Biochemist: The target is a dinitrogenase iron-molybdenum cofactor biosynthesis domain-containing protein from the TACK group.

Target sequence: MGVTVRVAIPTKVPGGLRGEVDEVFSRAPVFTIVDMNDDEPGKVTIIENAAASFSHGAGPVSVKILSDNHVELLLAPEIGVGTSTLLEELGIRYVKVEEGAKVSKLLRELK

Starting nanobody, numbered sequentially along the chain: QVQLQESGGGLVQAGGSLRLSCKASGITVSTSSMTWYRQAPGKERELVALIFATGLTITVDSVKGRFTISRDNVQNTVYLEMNNLKPEDTAVYYCNAKRYGSTELYWGQGTQVTVSS

Predicted starting complex, target first:
């Protein structure tokens, strides 16, 4: 099959295409991971964010989770400089989106 | 050796237009994720627009409707068409490339865009 773009969105439970963007990237209960085939959502995977309950270090662990899952694009609310630096170092693109936005709506705005 | 050469920046009055170019060598734009970033003085570098190898594009809200990313696969060049420019668009604009499936990023030297009021 063709090349896809793997997009991650920190989401409130239960996640998925009907889910909503969580308030904080590193504290989200799950990541909704969507393989975009052209402009259409393909495979959707929901993974638990093990870092969500950490007292500190949640940012780096969350970024590592995305990297280990071969994420190319993160759609999330405002993140800190340290987190954005790590994403850049790992080749993960980041685009800011608003908390509470519906995942399916965000994905339709990709062209 | 990967090289990215930006051009097309300059001084323009508000409401004006510019087209930035990023000519790539050592990396193929049609199989890469190509991104325009900008950095204004005293601010952090921010993503402006990107085009994936699939042709899927993203433009951030602050420039949506005004900026368009595109590419010419024959010339191995990525463009940023900037219309209705505003003083807040003043920044150094950087081209960035990542091969599909890779984590390594390549950066251009940047081109200055200055929008006067």
């Amino acid at each position: 099959m063709g090349v896809t773009v793997r997009v991650a969105i920190p989401t409130k439970v239960p996640g998925g295409l009907r889910g909503e963007v969580d308030e904080v990237f590193s504290r989200a209960p799950v990541f909704t991971i969507v393989d975009m085939n052209d402009d259409e959502p393909g495979k959707v995977t929901i993974i638990e964010n093990a870092a969500a309950s950490f007292s500190h270090g949640a940012g780096p662990v969350s970024v590592k989770i995305l990297s280990d899952n071969h994420v190319e694009l993160l759609l999330a609310p405002e993140i800190g400089v340290g987190t954005s630096t790590l994403l850049e170092e790992l080749g993960i693109r980041y685009v800011k989106v608003e908390e509470g936005a519906k995942v399916s709506k965000l994905l339709r705005e990709l062209k | 050796q990967v090289q990215l050469q930006e051009s097309g920046g300059g001084l323009v009055q508000a409401g004006g237009s510019l087209r930035l170019s990023c000519k790539a060598s050592g990396i193929t734009v049609s199989t890469s994720s190509m991104t325009w970033y900008r950095q204004a003085p005293g601010k952090e570098r921010e993503l402006v627009a990107l085009i994936f190898a699939t042709g899927l594009t993203i433009t951030v809200d602050s420039v949506k409707g005004r900026f368009t990313i595109s590419r010419d696969n024959v010339q191995n060049t990525v463009y940023l068409e900037m219309n209705n420019l505003k003083p807040e668009d003043t920044a150094v604009y950087y081209c960035n490339a990542k091969r599909y499936g890779s984590t390594e990023l390549y950066w251009g030297q940047g081109t200055q865009v200055t929008v006067s009021s």

Structural biologist: Every structure and binding outcome here is predicted by computation, and none is measured.

Biochemist: The first trial is T to R at position 57, in the binder's CDR2. Is binding worse or better?

Structural biologist: Better, by prediction, so this becomes the incumbent. T57 makes a backbone-to-backbone hydrogen bond with target K111, whereas R57 only grazes target L110. Binder L56 also loses touch with K111. These contacts don't explain the gain.

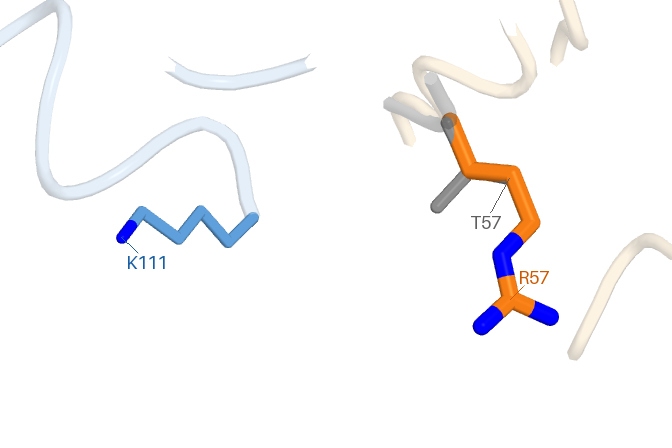
T to R at position 57 near target K111, with the old side chain gray, the new one orange and target residues blue. In every panel, a dashed line is a polar contact in that particular model; the discussion ignores those that don't recur across predictions.

Biochemist: Next come R back to T at position 57 and I to V at position 58. Is binding gained or reduced?

Structural biologist: Reduced, in the prediction. The backbone bond to target K111 returns, but the shorter V58 keeps only target V95 and L110, losing L73. Binder D61 also comes near the like-charged target E109. Either edit could be responsible, and neither is kept.

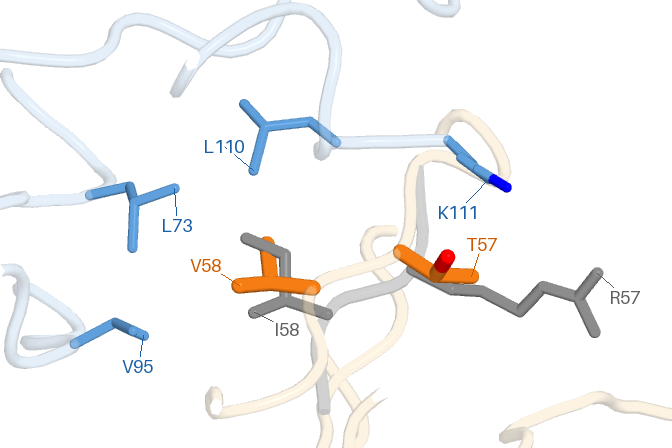
R to T at position 57 and I to V at position 58, with target L73, V95, L110 and K111.

Biochemist: Is Y to G at position 100, in CDR3, worth making?

Structural biologist: Not for binding, as little change is expected. Y100 rests against target E72, and glycine makes no lasting contact. Since the whole ring can go, it probably contributes little. The incumbent stays.

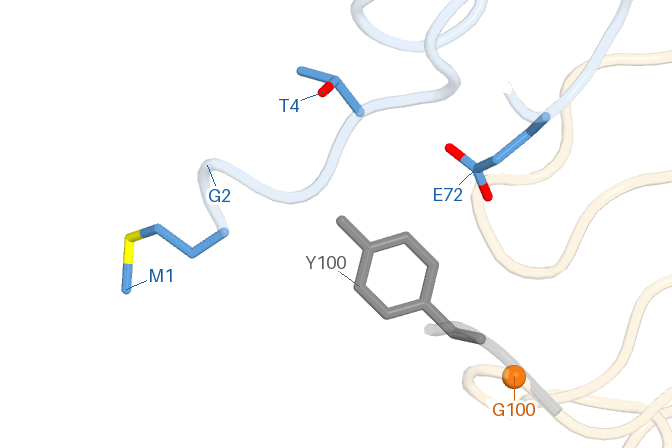
Y to G at position 100, with target M1, G2, T4 and E72.

Biochemist: Does L to F at position 56, in CDR2, leave affinity intact?

Structural biologist: Yes, predicted affinity is about the same. Leucine lies against target V5, and phenylalanine also reaches target D39 and L110. The site seems to accept a larger hydrophobic group without rewarding it, so L56 stays.

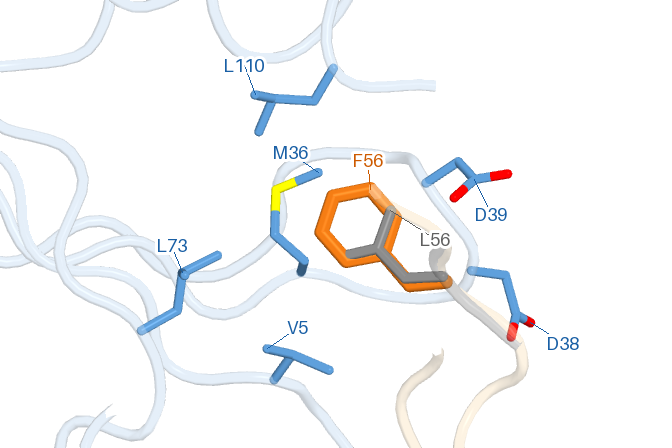
L to F at position 56, with target V5, M36, D39, L73 and L110.

Biochemist: Would L to E at position 50, also in CDR2, bind more weakly than the incumbent, or more strongly?

Structural biologist: Much more weakly, by prediction. L50 sits against target R93, and glutamate keeps that contact while adding a salt bridge. But binder F52 loses R93 as binder L47 picks it up, and binder I58 loses target V95. Stripping water from a carboxylate and disturbing its neighbors may cost more than the bridge repays. L50 stays.

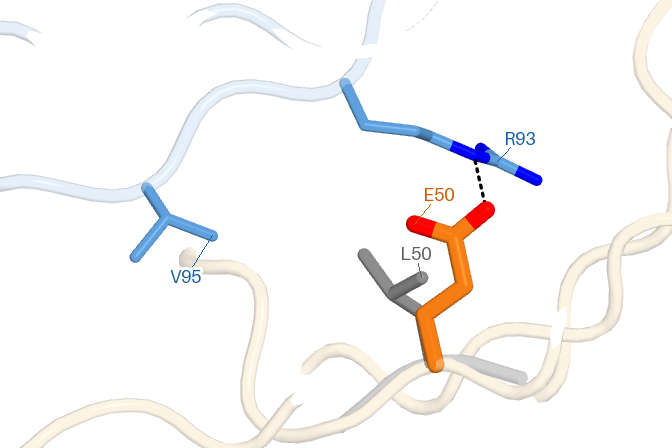
L to E at position 50, with target R93 and V95.

Biochemist: Can I to Y at position 58 be regarded as beneficial?

Structural biologist: No, it is predicted to make little difference. Isoleucine touches target L73, V95 and L110, and tyrosine trades L73 for E109. Binder R57 gains a backbone bond to target K111, while binder L56 reaches target M36 and K111. The changes may simply balance, and the incumbent holds.

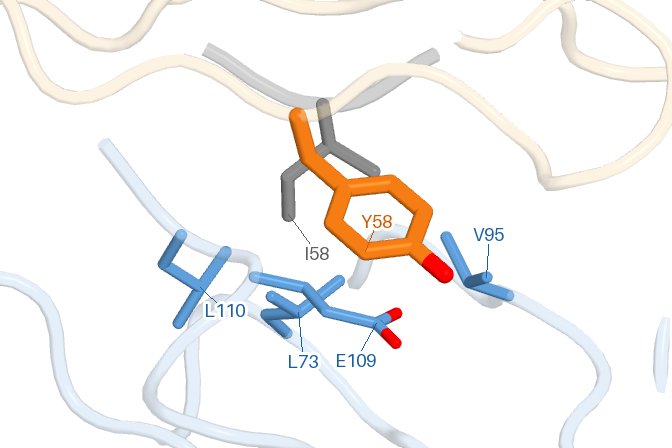
I to Y at position 58, with target L73, V95, E109 and L110.

Biochemist: Is binding worse or better with L to R at position 56?

Structural biologist: Far worse, as modelled. Arginine gives up leucine's contact with target V5 for a salt bridge to target D39 and a hydrogen bond to the backbone of target L107. Binder F52 also loses target R93. Given that phenylalanine is tolerated, hydrophobic contact here seems to matter more than charge pairing. The edit is dropped.

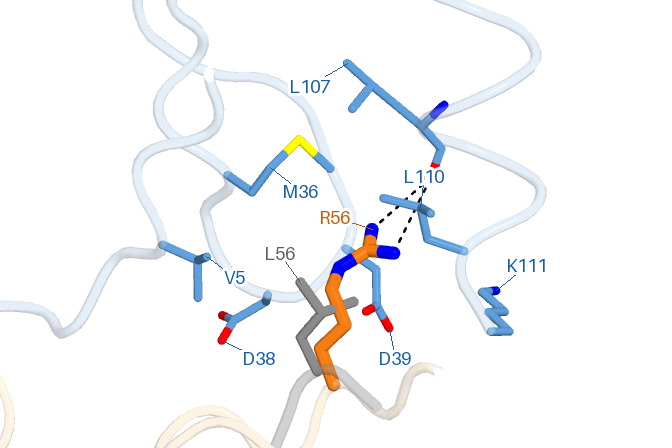
L to R at position 56, with target V5, M36, D39, L107 and L110.

Biochemist: With T to R at position 35, in CDR1, is binding gained or reduced?

Structural biologist: Predicted binding is sharply reduced. T35 hydrogen-bonds to target R93, and the variant has no reliable placement on the target. A long, positive side chain in place of a small hydroxyl-bearing one would plausibly crowd and repel R93. T35 stays.

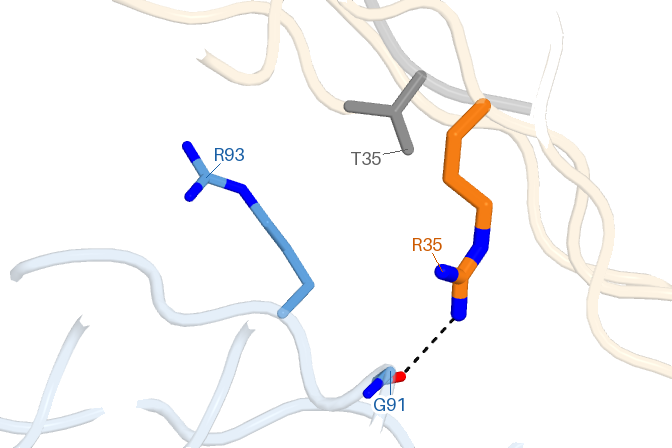
T to R at position 35, with target G91 and R93.

Biochemist: What about T to E at position 54, in CDR2? Is it worth it?

Structural biologist: Probably not, since binding is predicted to fall. Both side chains lie along target V3, T4 and V5, so the contacts alone don't explain it. A charge may be less suited than compact threonine to this valine-rich stretch. The incumbent is unchanged.

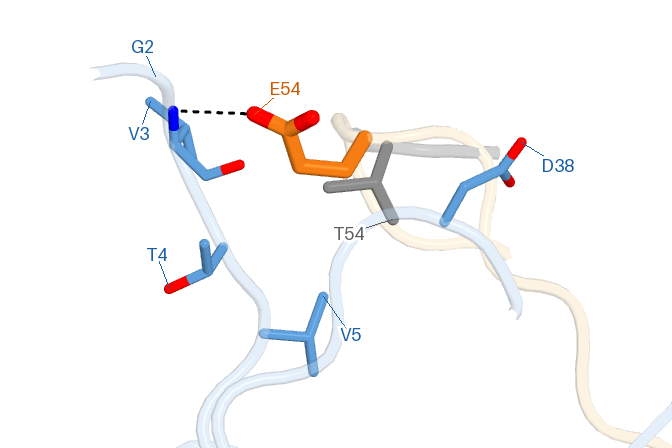
T to E at position 54, with target V3, T4, V5 and D38.

Biochemist: Do T to W at position 35 and F to I at position 52, together, leave affinity intact?

Structural biologist: No, predicted affinity drops steeply. In the incumbent, T35 bonds to target R93, while F52 in CDR2 covers target V5, L73 and R93. The variant finds no convincing pose. Bulk at 35 or loss of the ring at 52 could be responsible, but this trial cannot separate them. Both are discarded.

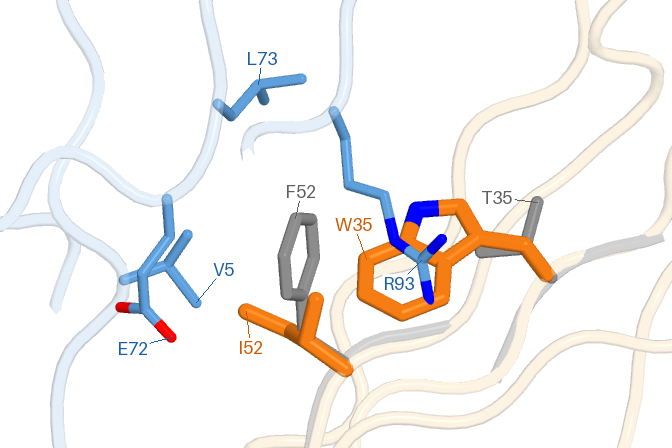
T to W at position 35 and F to I at position 52, overlaid on the incumbent's pose, with target V5, E72, L73 and R93.

Biochemist: Would K to T at position 98, in CDR3, make binding weaker or stronger?

Structural biologist: Much weaker, most likely. K98 lies against target G91, and with threonine the predicted docking becomes uncertain. That modest contact hardly explains such a loss. Lysine's reach, or its charge near target E72, might matter. K98 is retained.

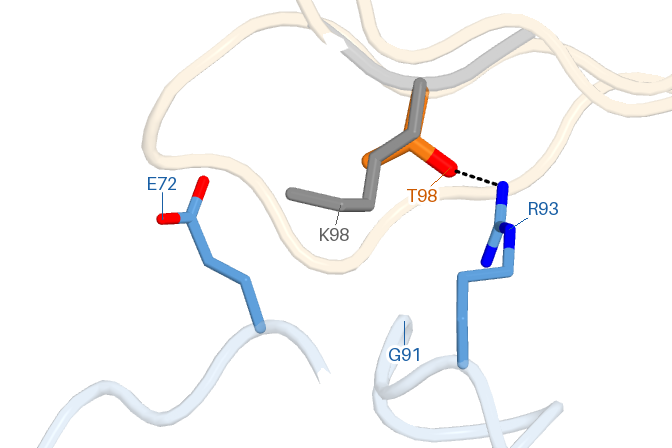
K to T at position 98, with target E72, G91 and R93.

Biochemist: Can N to E at position 96, also in CDR3, be considered beneficial?

Structural biologist: No, it is predicted to be highly detrimental. N96 hydrogen-bonds to target R93. With glutamate the binder adopts a different pose, where E96 forms a salt bridge with target K64 and sits near the like-charged target D68. The original site may need a shorter, neutral partner for R93, so N96 stays.

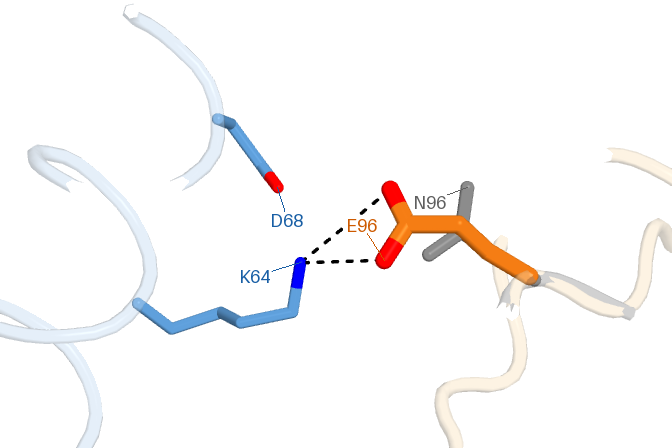
N to E at position 96, with the binders superimposed and target K64 and D68 drawn.

Biochemist: Is binding worse or better with F to L at position 52?

Structural biologist: Far worse, by prediction. Phenylalanine spans target V5, L73 and R93, while the leucine variant cannot be placed with confidence. This edit stands alone, so hydrophobicity by itself appears insufficient. A broad, flat ring can cover aliphatic side chains and lie against an arginine at once. F52 stays.

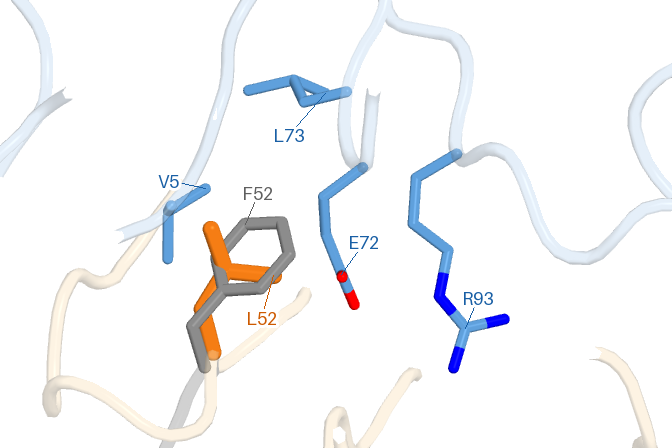
F to L at position 52, with target V5, E72, L73 and R93.

Biochemist: Is binding gained or reduced with L to T at position 105, in CDR3?

Structural biologist: Neither, as it is predicted to be about unchanged. Leucine rests on target E88 and G91, while threonine just brushes those and R93. Binder L47 gains contact with target R93 and binder F52 loses it. Close contact at 105 looks dispensable, but the incumbent keeps its leucine.

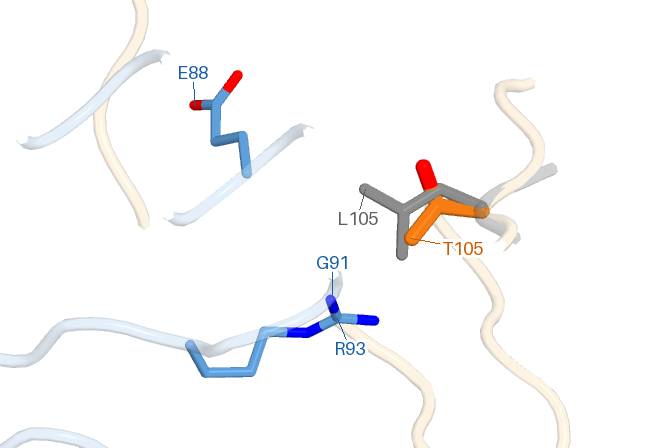
L to T at position 105, with target E88, G91 and R93.

Biochemist: Is I to P at position 58 worth making?

Structural biologist: Probably, yes. A gain in binding is predicted, and this becomes the incumbent. Of isoleucine's partners, target L73, V95 and L110, proline keeps only L110, so the contacts don't account for it. Proline restricts the backbone and may hold this end of CDR2 in a favorable shape.

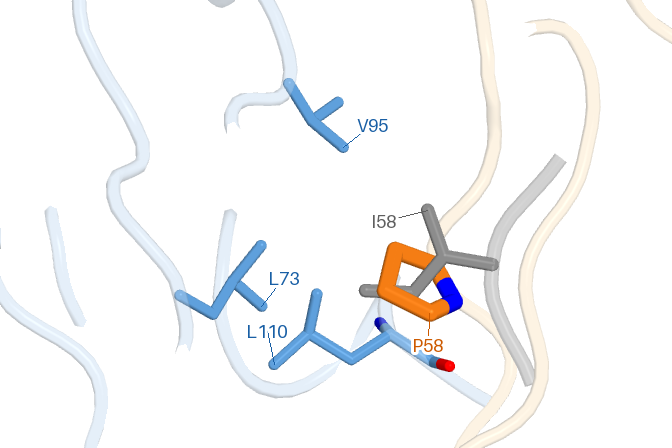
I to P at position 58, with target L73, V95 and L110.

Biochemist: Do L to G at position 50 and Y to H at position 100, together, leave affinity intact?

Structural biologist: Predicted affinity actually increases, and both edits are kept. G50 gives up leucine's contact with target R93, while binder framework residues move into play: Y37 hydrogen-bonds to R93 and L47 lies against it. H100 keeps tyrosine's contact with target V3 and now hydrogen-bonds to target E72, which binder F52 also reaches. Binder P58 loses target L110, and binder T103 loses target L90. Glycine may make room around R93, and histidine may suit E72 better, but neither edit can be credited alone.

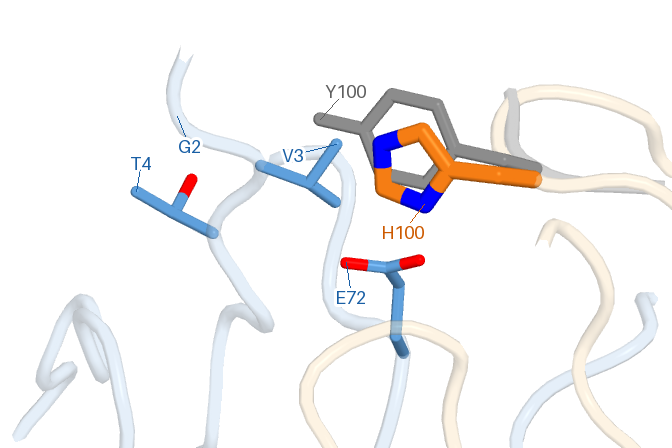
Y to H at position 100, with target G2, V3, T4 and E72.

Biochemist: Which design is best overall?

Structural biologist: That last one, which carries G50, R57, P58 and H100. It is predicted to bind far better than the start, with a confidently modelled interface.

Final sequence: QVQLQESGGGLVQAGGSLRLSCKASGITVSTSSMTWYRQAPGKERELVAGIFATGLRPTVDSVKGRFTISRDNVQNTVYLEMNNLKPEDTAVYYCNAKRHGSTELYWGQGTQVTVSS

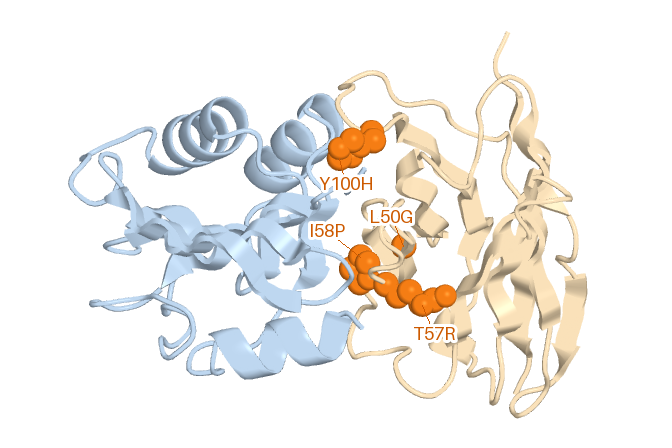
The whole final complex, with the target pale blue, the binder pale orange and side chains that differ from the start as orange spheres.

Biochemist: What does this target want from a binder?

Structural biologist: The predictions favor surrounding target R93 with neutral hydrogen-bonding partners, here binder S33, T35, Y37 and N96, with binder L47 and F52 alongside. They favor an aromatic ring at 52, which also covers target V5 and L73, and leucine or phenylalanine at 56, facing the hydrophobic surface around target V5 and L110. Threonine at 54 and lysine at 98 are worth keeping. Binder R45 pairs with target E88, though no trial tests it.

Arginine at 57 and proline at 58 each improve predicted binding, as does glycine at 50 combined with histidine at 100. Positions 100 and 105 tolerate smaller side chains.

The predictions argue against arginine at 35 or 56, glutamate at 50, 54 or 96, leucine at 52 and threonine at 98. Above all, they warn against adding a charge just because a partner is nearby: the new salt bridges at 50, 56 and 96 each come with much weaker predicted binding.